The target is the signal recognition particle 19 kDa protein from Caldivirga.

Target sequence: MGKKDYWVVWRINIDSTVSRSNGRVVPRQLAVDKPTLEEIAKAASMLGLKYEAHPEKKHPRHWFEEDYVGCIYVYKVDDYSRRSLIKKLAQIVKSSRRGG

Starting antibody Fv, numbered sequentially along each chain: VH: EVQLQQSGPELVQPGASVKISCKTSGYTISDLAFHWVKQSHGKSLEWIGGIYPVFGKISYKQSFKDKATLTVDKSSSTAYMELNSLTSEDSAVYYCATFLPGYWGQGTLVTVSA VL: DILLTQSPAILSVSPGERVSFSCRASQSVRKFLHWFQQRINGSPRLLIEYATKLQSGIPSRFSGSGSGTDFTLTINSVESEDIADYYCQQDYKDPITFGSGTKLEIK

Here is the predicted structure of the unmutated complex.
């Protein structure tokens, strides 16, 4: 496994309409219905994470499906896992929708 | 919309300490990252440090490591910066901010008078 | 530390003119360069993130360009409300640094 300075976080990783086999990485209860990449990027900014937005990038297994596009490259933070980070991002996006 | 409300202006003597508060409102997430900025004579902006509660991380500019102490009270969603051993060079406006997505407090004027 | 050099220190233009603000980094910051506006007695306000992305609520007359070491903020038709100081900021490497600012004046 190559050592990269960033994780790839796909929009579908927190999408409640996407099955785990198709790319969701959080429990459905924590996921958000069709999250936008902008919402995920804002969540990353609130946490103070460095990221690069890639709205045109297509998920490798779903390259021809419009609903399956968009990712951010999130620069790694020591002692924090990709899965934990994606869960936190999902929580912030969900909270932002309910709080306004 | 997130709002950052800072504590009011401080007039203090040399050698004293001050503790500036920065309370978030309009948003319930207590894990928001906070940065502190000094703006002194001539309108220059100088980063003091940042505190990242989710990651348990605090980062200081080297020149401020012995001057400033950053803390967060997650239960009240309030960030604090304490400045110690104040001198006239510490007289400035101090901001708390999230930089991105661009939430800034109104600033706190600190005046150190002889 | 990454030094951000803004030039000139003061820009004086007529209403409706196009103006450009320069920010040069002492080493590459890739696209981790952000622009802020500060009106008199106000707090800084985010205009552009990641060199080119216009913030929501910022007028479309503002734009940003560049990557690496050379960055430009442009106002394509200056209005009186644009009188302010303008700062670039990098967050590619700690410590986070700001440019010294460029003051925009309207003749």
């Amino acid at each position: 496994m190559g050592k990269k300075d960033y994780w790839v976080v796909w929009r579908i990783n927190i999408d409640s309409t996407v099955s785990r086999s198709n790319g969701r990485v959080v429990p459905r209860q924590l996921a958000v219905d069709k999250p936008t990449l902008e919402e995920i990027a804002k969540a990353a900014s609130m946490l103070g994470l460095k990221y690069e937005a890639h709205p045109e990038k297509k998920h490798p297994r779903h390259w021809f499906e419009e609903d399956y596009v968009g990712c951010i490259y999130v620069y790694k933070v020591d002692d924090y896992s990709r899965r934990s980070l994606i869960k936190k991002l999902a929580q912030i996006v969900k909270s932002s929708r309910r709080g306004g | 919309e997130v709002q950052l409300q800072q504590s009011g202006p401080e007039l203090v003597q040399p050698g004293a300490s001050v503790k500036i508060s920065c309370k978030t409102s309009g948003y319930t997430i207590s894990d928001l990252a906070f940065h502190w900025v000094k703006q002194s004579h001539g309108k220059s902006l100088e980063w003091i440090g940042g505190i990242y509660p989710v990651f348990g991380k605090i980062s200081y500019k080297q020149s401020f490591k012995d001057k400033a102490t950053l803390t967060v009270d997650k239960s009240s969603s309030t960030a604090y910066m304490e400045l110690n051993s104040l001198t006239s060079e510490d007289s400035a406006v101090y901001y708390c901010a999230t930089f991105l997505p661009g939430y800034w407090g109104q600033g706190t004027l600190v005046t150190v008078s002889a | 530390d990454i030094l951000l050099t803004q030039s000139p220190a003061i820009l004086s233009v007529s209403p409706g003119e196009r103006v450009s603000f320069s920010c040069r980094a002492s080493q590459s910051v890739r696209k981790f360069l952000h622009w802020f506006q500060q009106r008199i007695n106000g707090s800084p306000r985010l205009l552009i993130e990641y060199a080119t992305k216009l913030q929501s609520g910022i007028p479309s007359r503002f734009s940003g360009s560049g990557s690496g070491t050379d960055f430009t903020l442009t106002i394509n038709s200056v209005e009186s409300e644009d009188i302010a100081d303008y700062y670039c900021q990098q967050d590619y490497k700690d410590p986070i640094t700001f440019g010294s600012g460029t003051k925009l004046e309207i003749k």

All structures and binding effects described here are computed, and none has been tested by experiment.

## Round 1

VH D31->G + VH Y103->N gives a poorer predicted binder than the start, which remains the running best. In CDR-H1, D31 forms a salt bridge with target K88, whereas glycine only grazes target M46 and L47. In CDR-H3, asparagine does not keep the tyrosine's hydrogen bond to target K42. Either loss could contribute.

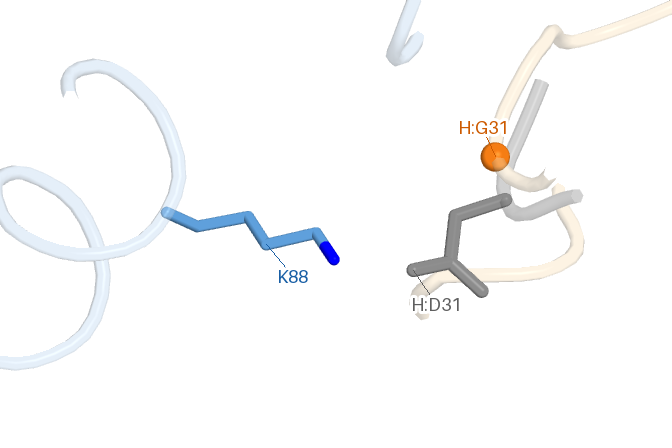
VH D31->G beside target K88, with old side chains in gray, new ones in orange and target residues in blue. Only one of the repeated predictions is pictured each time, with dashes for its possible hydrogen bonds; only those that persist from model to model count as bonds in the text.

## Round 2

VH P53->V + VH P101->R is predicted to be advantageous and becomes the running best. Position 53 in CDR-H2 has no stable target contact before or after, and in CDR-H3 the arginine gives up proline's packing against target K42, S45 and M46. Elsewhere, VH F99 now meets target K42 and S45, and VH K57 hydrogen-bonds to the target V77 backbone. Removing two prolines may let the loops settle differently, but the contacts do not clearly explain the gain.

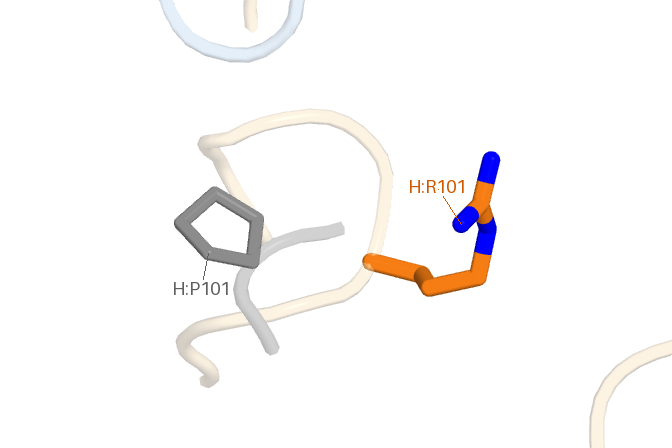
VH P101->R, with the old binder overlaid on the new pose and no target residue near enough to draw.

## Round 3

VH L100->N yields a better predicted binder and is carried forward. This CDR-H3 residue keeps its backbone hydrogen bond with target S45 and its contact with G48. It trades packing against target S45 and L49 for a hydrogen bond to the L49 backbone, which suggests that a small amide suits the exposed main chain of this loop. VL K53 also gains a hydrogen bond to target Y51, while VH K57 loses its own to target V77.

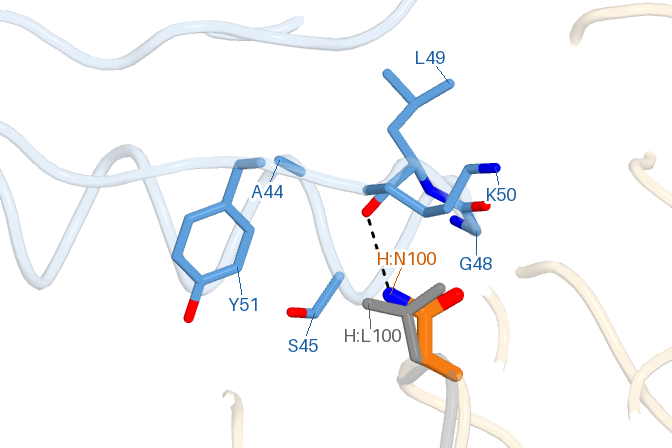
VH L100->N among target S45, G48, L49 and K50.

## Round 4

VH D31->N + VH V54->A + VH F99->G + VL D94->N is predicted to be advantageous, and all four enter the running best. VH N31 retains contact with target I92 but loses M46 and the K88 salt bridge. VH A54 lies against target K88, where valine met L47. VH G99 sheds the ring's contacts with target K42, S45 and M46, and VL position 94 makes no lasting contact either way.

VH Y52 gains target V77, while VH A33 and N100 lose backbone hydrogen bonds. Smaller side chains may let the antibody seat differently, though no single mutation can be credited.

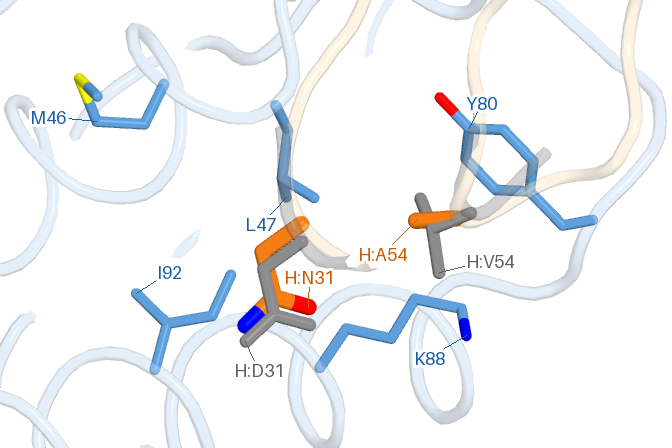
VH D31->N + VH V54->A near target M46, L47, K88 and I92.

## Round 5

VH Y27->D + VH A54->P + VL R30->K + VL Y50->S produces a much poorer predicted binder and is dropped. Two aromatic contacts vanish: VH Y27 with target M46, and VL Y50 with target Y51, including a hydrogen bond to its backbone. VL K30 still bonds to target Y75, but its salt bridge goes to D5 instead of E52. VH P54 adds contact with target L47. The missing rings are plausible causes, though not isolated here.

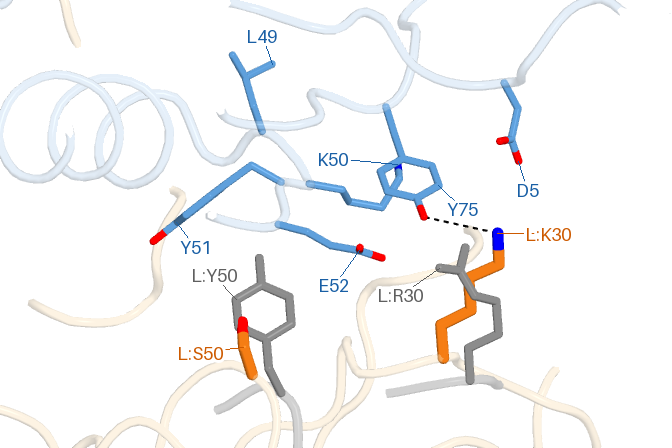
VL R30->K + VL Y50->S with target D5, Y51, E52 and Y75.

## Round 6

VH F55->L is predicted to be damaging and is not kept. From CDR-H2, phenylalanine reaches target L47, L49, V77, Y80 and K88, a largely hydrophobic patch between a helix and nearby loops. Leucine holds only Y80. Hydrophobicity alone appears insufficient without the breadth of the ring, even though VH N31 gains a hydrogen bond to target K88.

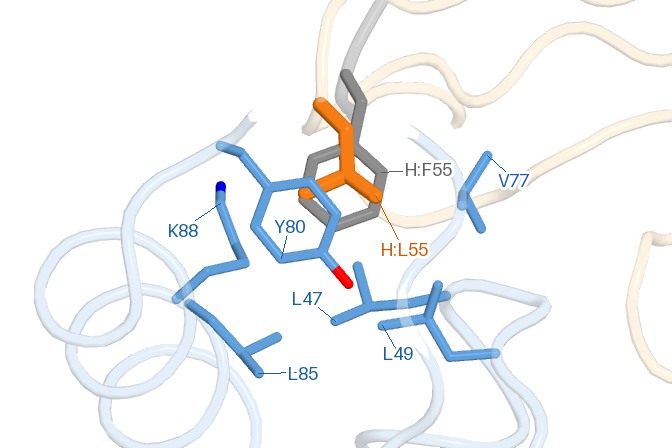
VH F55->L against target L47, L49, V77, Y80 and K88.

## Round 7

VH F55->V + VL D91->W makes a poorer predicted binder, leaving the running best unchanged. Valine touches only target D79 and Y80. In CDR-L3, tryptophan still rests on target K50 but loses the backbone hydrogen bond to it. The pose shifts, and VL Y50 leaves target Y51. New polar contacts, including a salt bridge from VH K57 to target D79, apparently do not compensate.

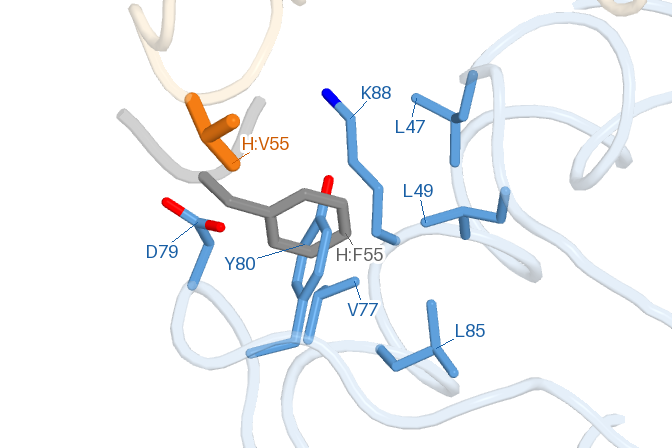
VH F55->V with target L47, L49, V77, D79 and Y80.

## Round 8

VL D91->S is predicted to be tolerated, with no clear gain, so the running best keeps aspartate. Serine loses the packing against target K50 but preserves the hydrogen bond. That bond uses the binder's backbone, which may be why the acidic side chain is dispensable.

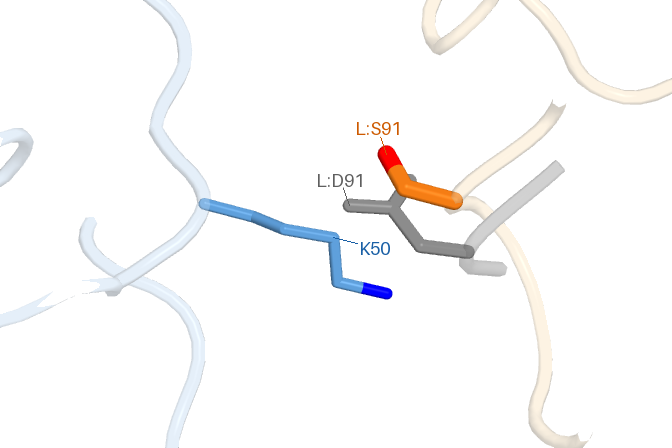
VL D91->S next to target K50.

## Round 9

VH N31->D + VH F55->L + VH N100->P + VL R30->K is predicted to be severely damaging and is discarded. VH D31 restores the salt bridge with target K88, but VH L55 again meets only Y80, and VH P100 merely brushes target S45 and M46. VL K30 loses both of arginine's bonds, to target E52 and Y75. The drop exceeds that of VH F55->L alone, suggesting an added cost among the other mutations.

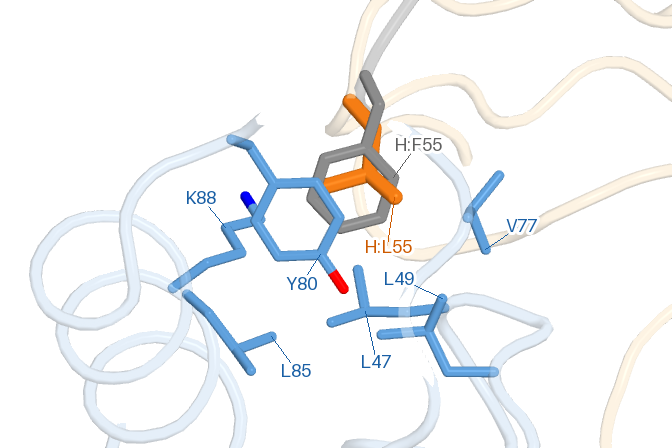
VH F55->L facing target L47, L49, V77 and Y80.

## Round 10

VL F32->G gives a far poorer predicted binder and is set aside. This CDR-L1 ring lies against target K50 and Y75, where it can cover both the lysine's hydrocarbon stem and the tyrosine ring. Glycine offers no such surface and may also loosen the loop. So large an effect from one mutation points to VL F32 as an anchor.

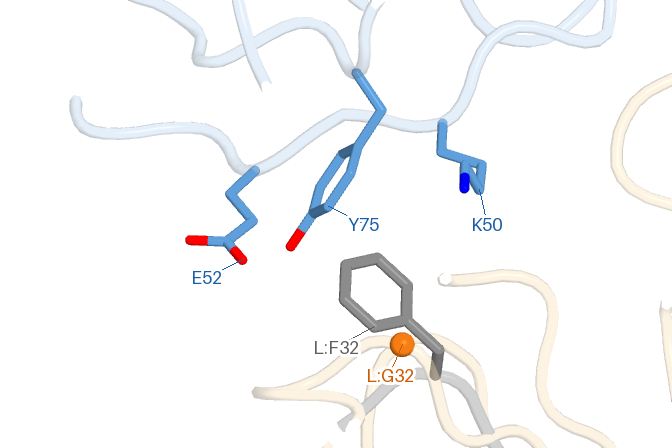
VL F32->G beside target K50, E52 and Y75.

## Round 11

With VH L32->K, the design is a poorer predicted binder, and leucine stays. Leucine only skims target M46 and L47. Lysine packs against M46, but VH Y27 loses its contact with that residue. A charged side chain may be a poor substitute for the ring beside methionine.

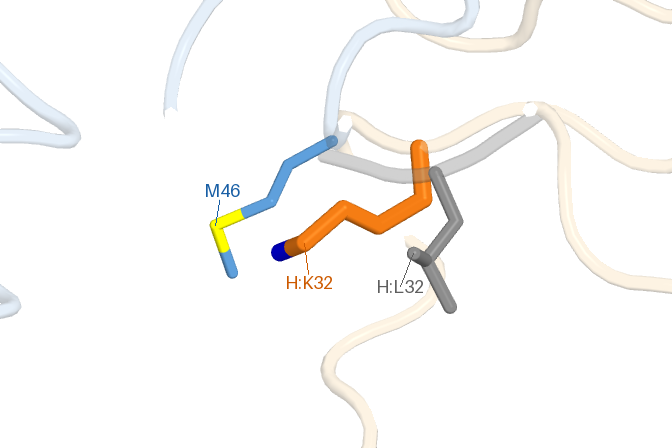
VH L32->K next to target M46.

## Round 12

VH Y27->T + VH L32->A + VH F55->L + VL F32->L is predicted to be strongly damaging and is not adopted. VH T27 loses target M46, which VH A32 hardly reaches. VH L55 this time meets target L49, V77 and Y80, but misses L47 and K88. VL L32 retains target K50 and Y75, while VL Y92 loses its backbone hydrogen bond to K50. Replacing three rings at once probably thins the packing, even where contacts persist.

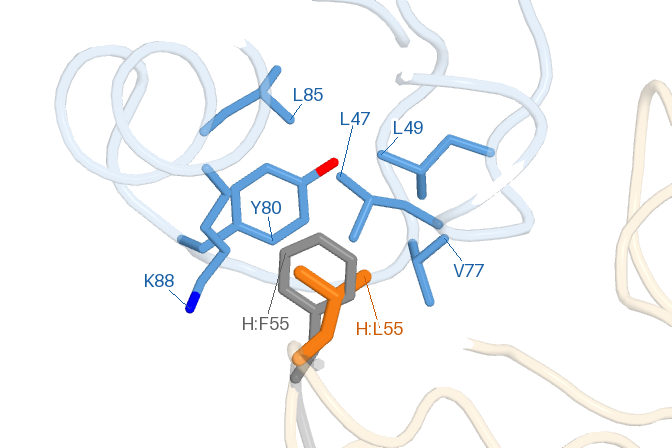
VH F55->L near target L49, V77 and Y80.

## Round 13

VH F55->R results in a poorer predicted binder, so phenylalanine is retained. Arginine reaches target V77 and Y80 and forms a salt bridge with D79, but leaves L47, L49 and K88. A charge pair at the rim seems not to repay the lost hydrophobic cover.

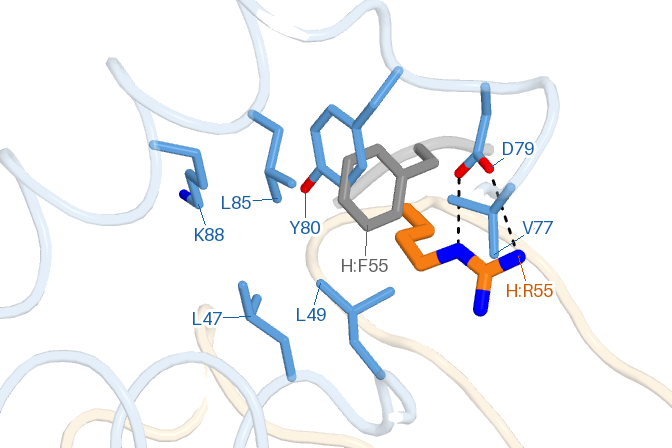
VH F55->R with target L47, L49, V77, D79 and Y80.

## Round 14

VH Y27->F + VH F55->Y + VH N100->Q + VL Y50->W is a much poorer predicted binder and goes no further. The original residues meet target M46, the patch around L49, S45 and Y51, respectively. Although each swap is chemically conservative, the complex cannot be placed reliably, so contacts cannot explain the result.

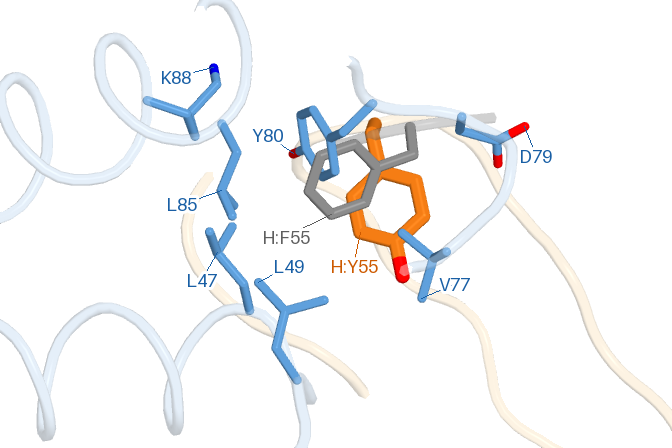
VH F55->Y with target L47, L49, V77 and Y80.

## Round 15

VH L32->F + VH F55->S + VL Y50->I + VL Y92->S is predicted to be highly damaging and is not retained. VH F32 gains packing against target M46, but VH S55 abandons the hydrophobic patch for a hydrogen bond to target D79. VL I50 touches target Y51 without tyrosine's hydrogen bond, while VL S92 keeps the backbone bond to target K50. The pose moves, and VL R30 switches from target E52 to D5. The lost ring at VH 55 probably contributes.

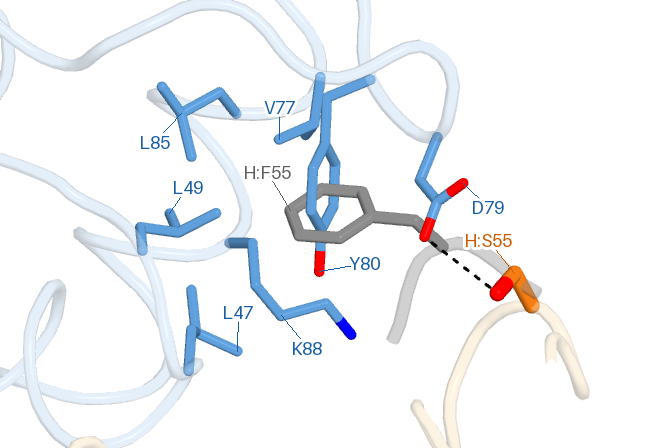
VH F55->S with target L47, L49, D79 and Y80.

## Final design and the target's preferences

The best design overall comes from round 4 and is a far better predicted binder than the start, with a confidently modeled interface. It carries VH D31->N + VH P53->V + VH V54->A + VH F99->G + VH L100->N + VH P101->R + VL D94->N.

Final sequence: VH: EVQLQQSGPELVQPGASVKISCKTSGYTISNLAFHWVKQSHGKSLEWIGGIYVAFGKISYKQSFKDKATLTVDKSSSTAYMELNSLTSEDSAVYYCATGNRGYWGQGTLVTVSA VL: DILLTQSPAILSVSPGERVSFSCRASQSVRKFLHWFQQRINGSPRLLIEYATKLQSGIPSRFSGSGSGTDFTLTINSVESEDIADYYCQQDYKNPITFGSGTKLEIK

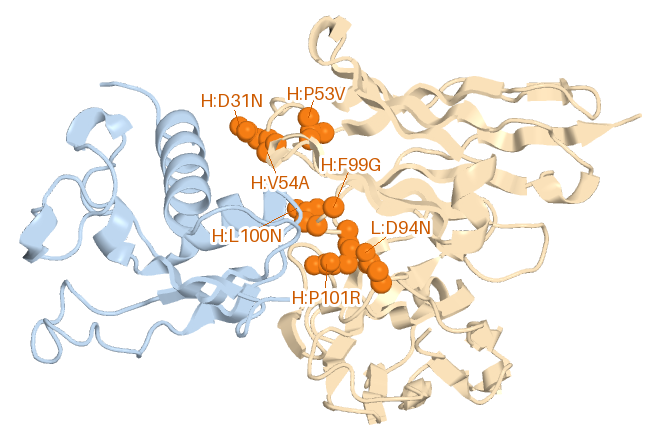
The final complex, with the target in pale blue, the binder in pale orange and side chains that differ from the start as orange spheres.

The predictions favor two aromatic anchors: VH F55 over target L47, L49, V77, Y80 and K88, and VL F32 against target K50 and Y75. They also favor asparagine over leucine at VH 100, near target S45. Less direct evidence supports VH Y27 on target M46, VL Y50 on target Y51, and VL R30 bridging target E52 and Y75. Small residues at VH 54 and 99 fit well, though they were introduced only together. VL 91 and 92 bond to target K50 through their backbones, and serine is tolerated at 91.

The models argue against shrinking either anchor, placing lysine at VH 32, or trading hydrophobic cover for polar contacts with target D79. A salt bridge to target K88 appears optional.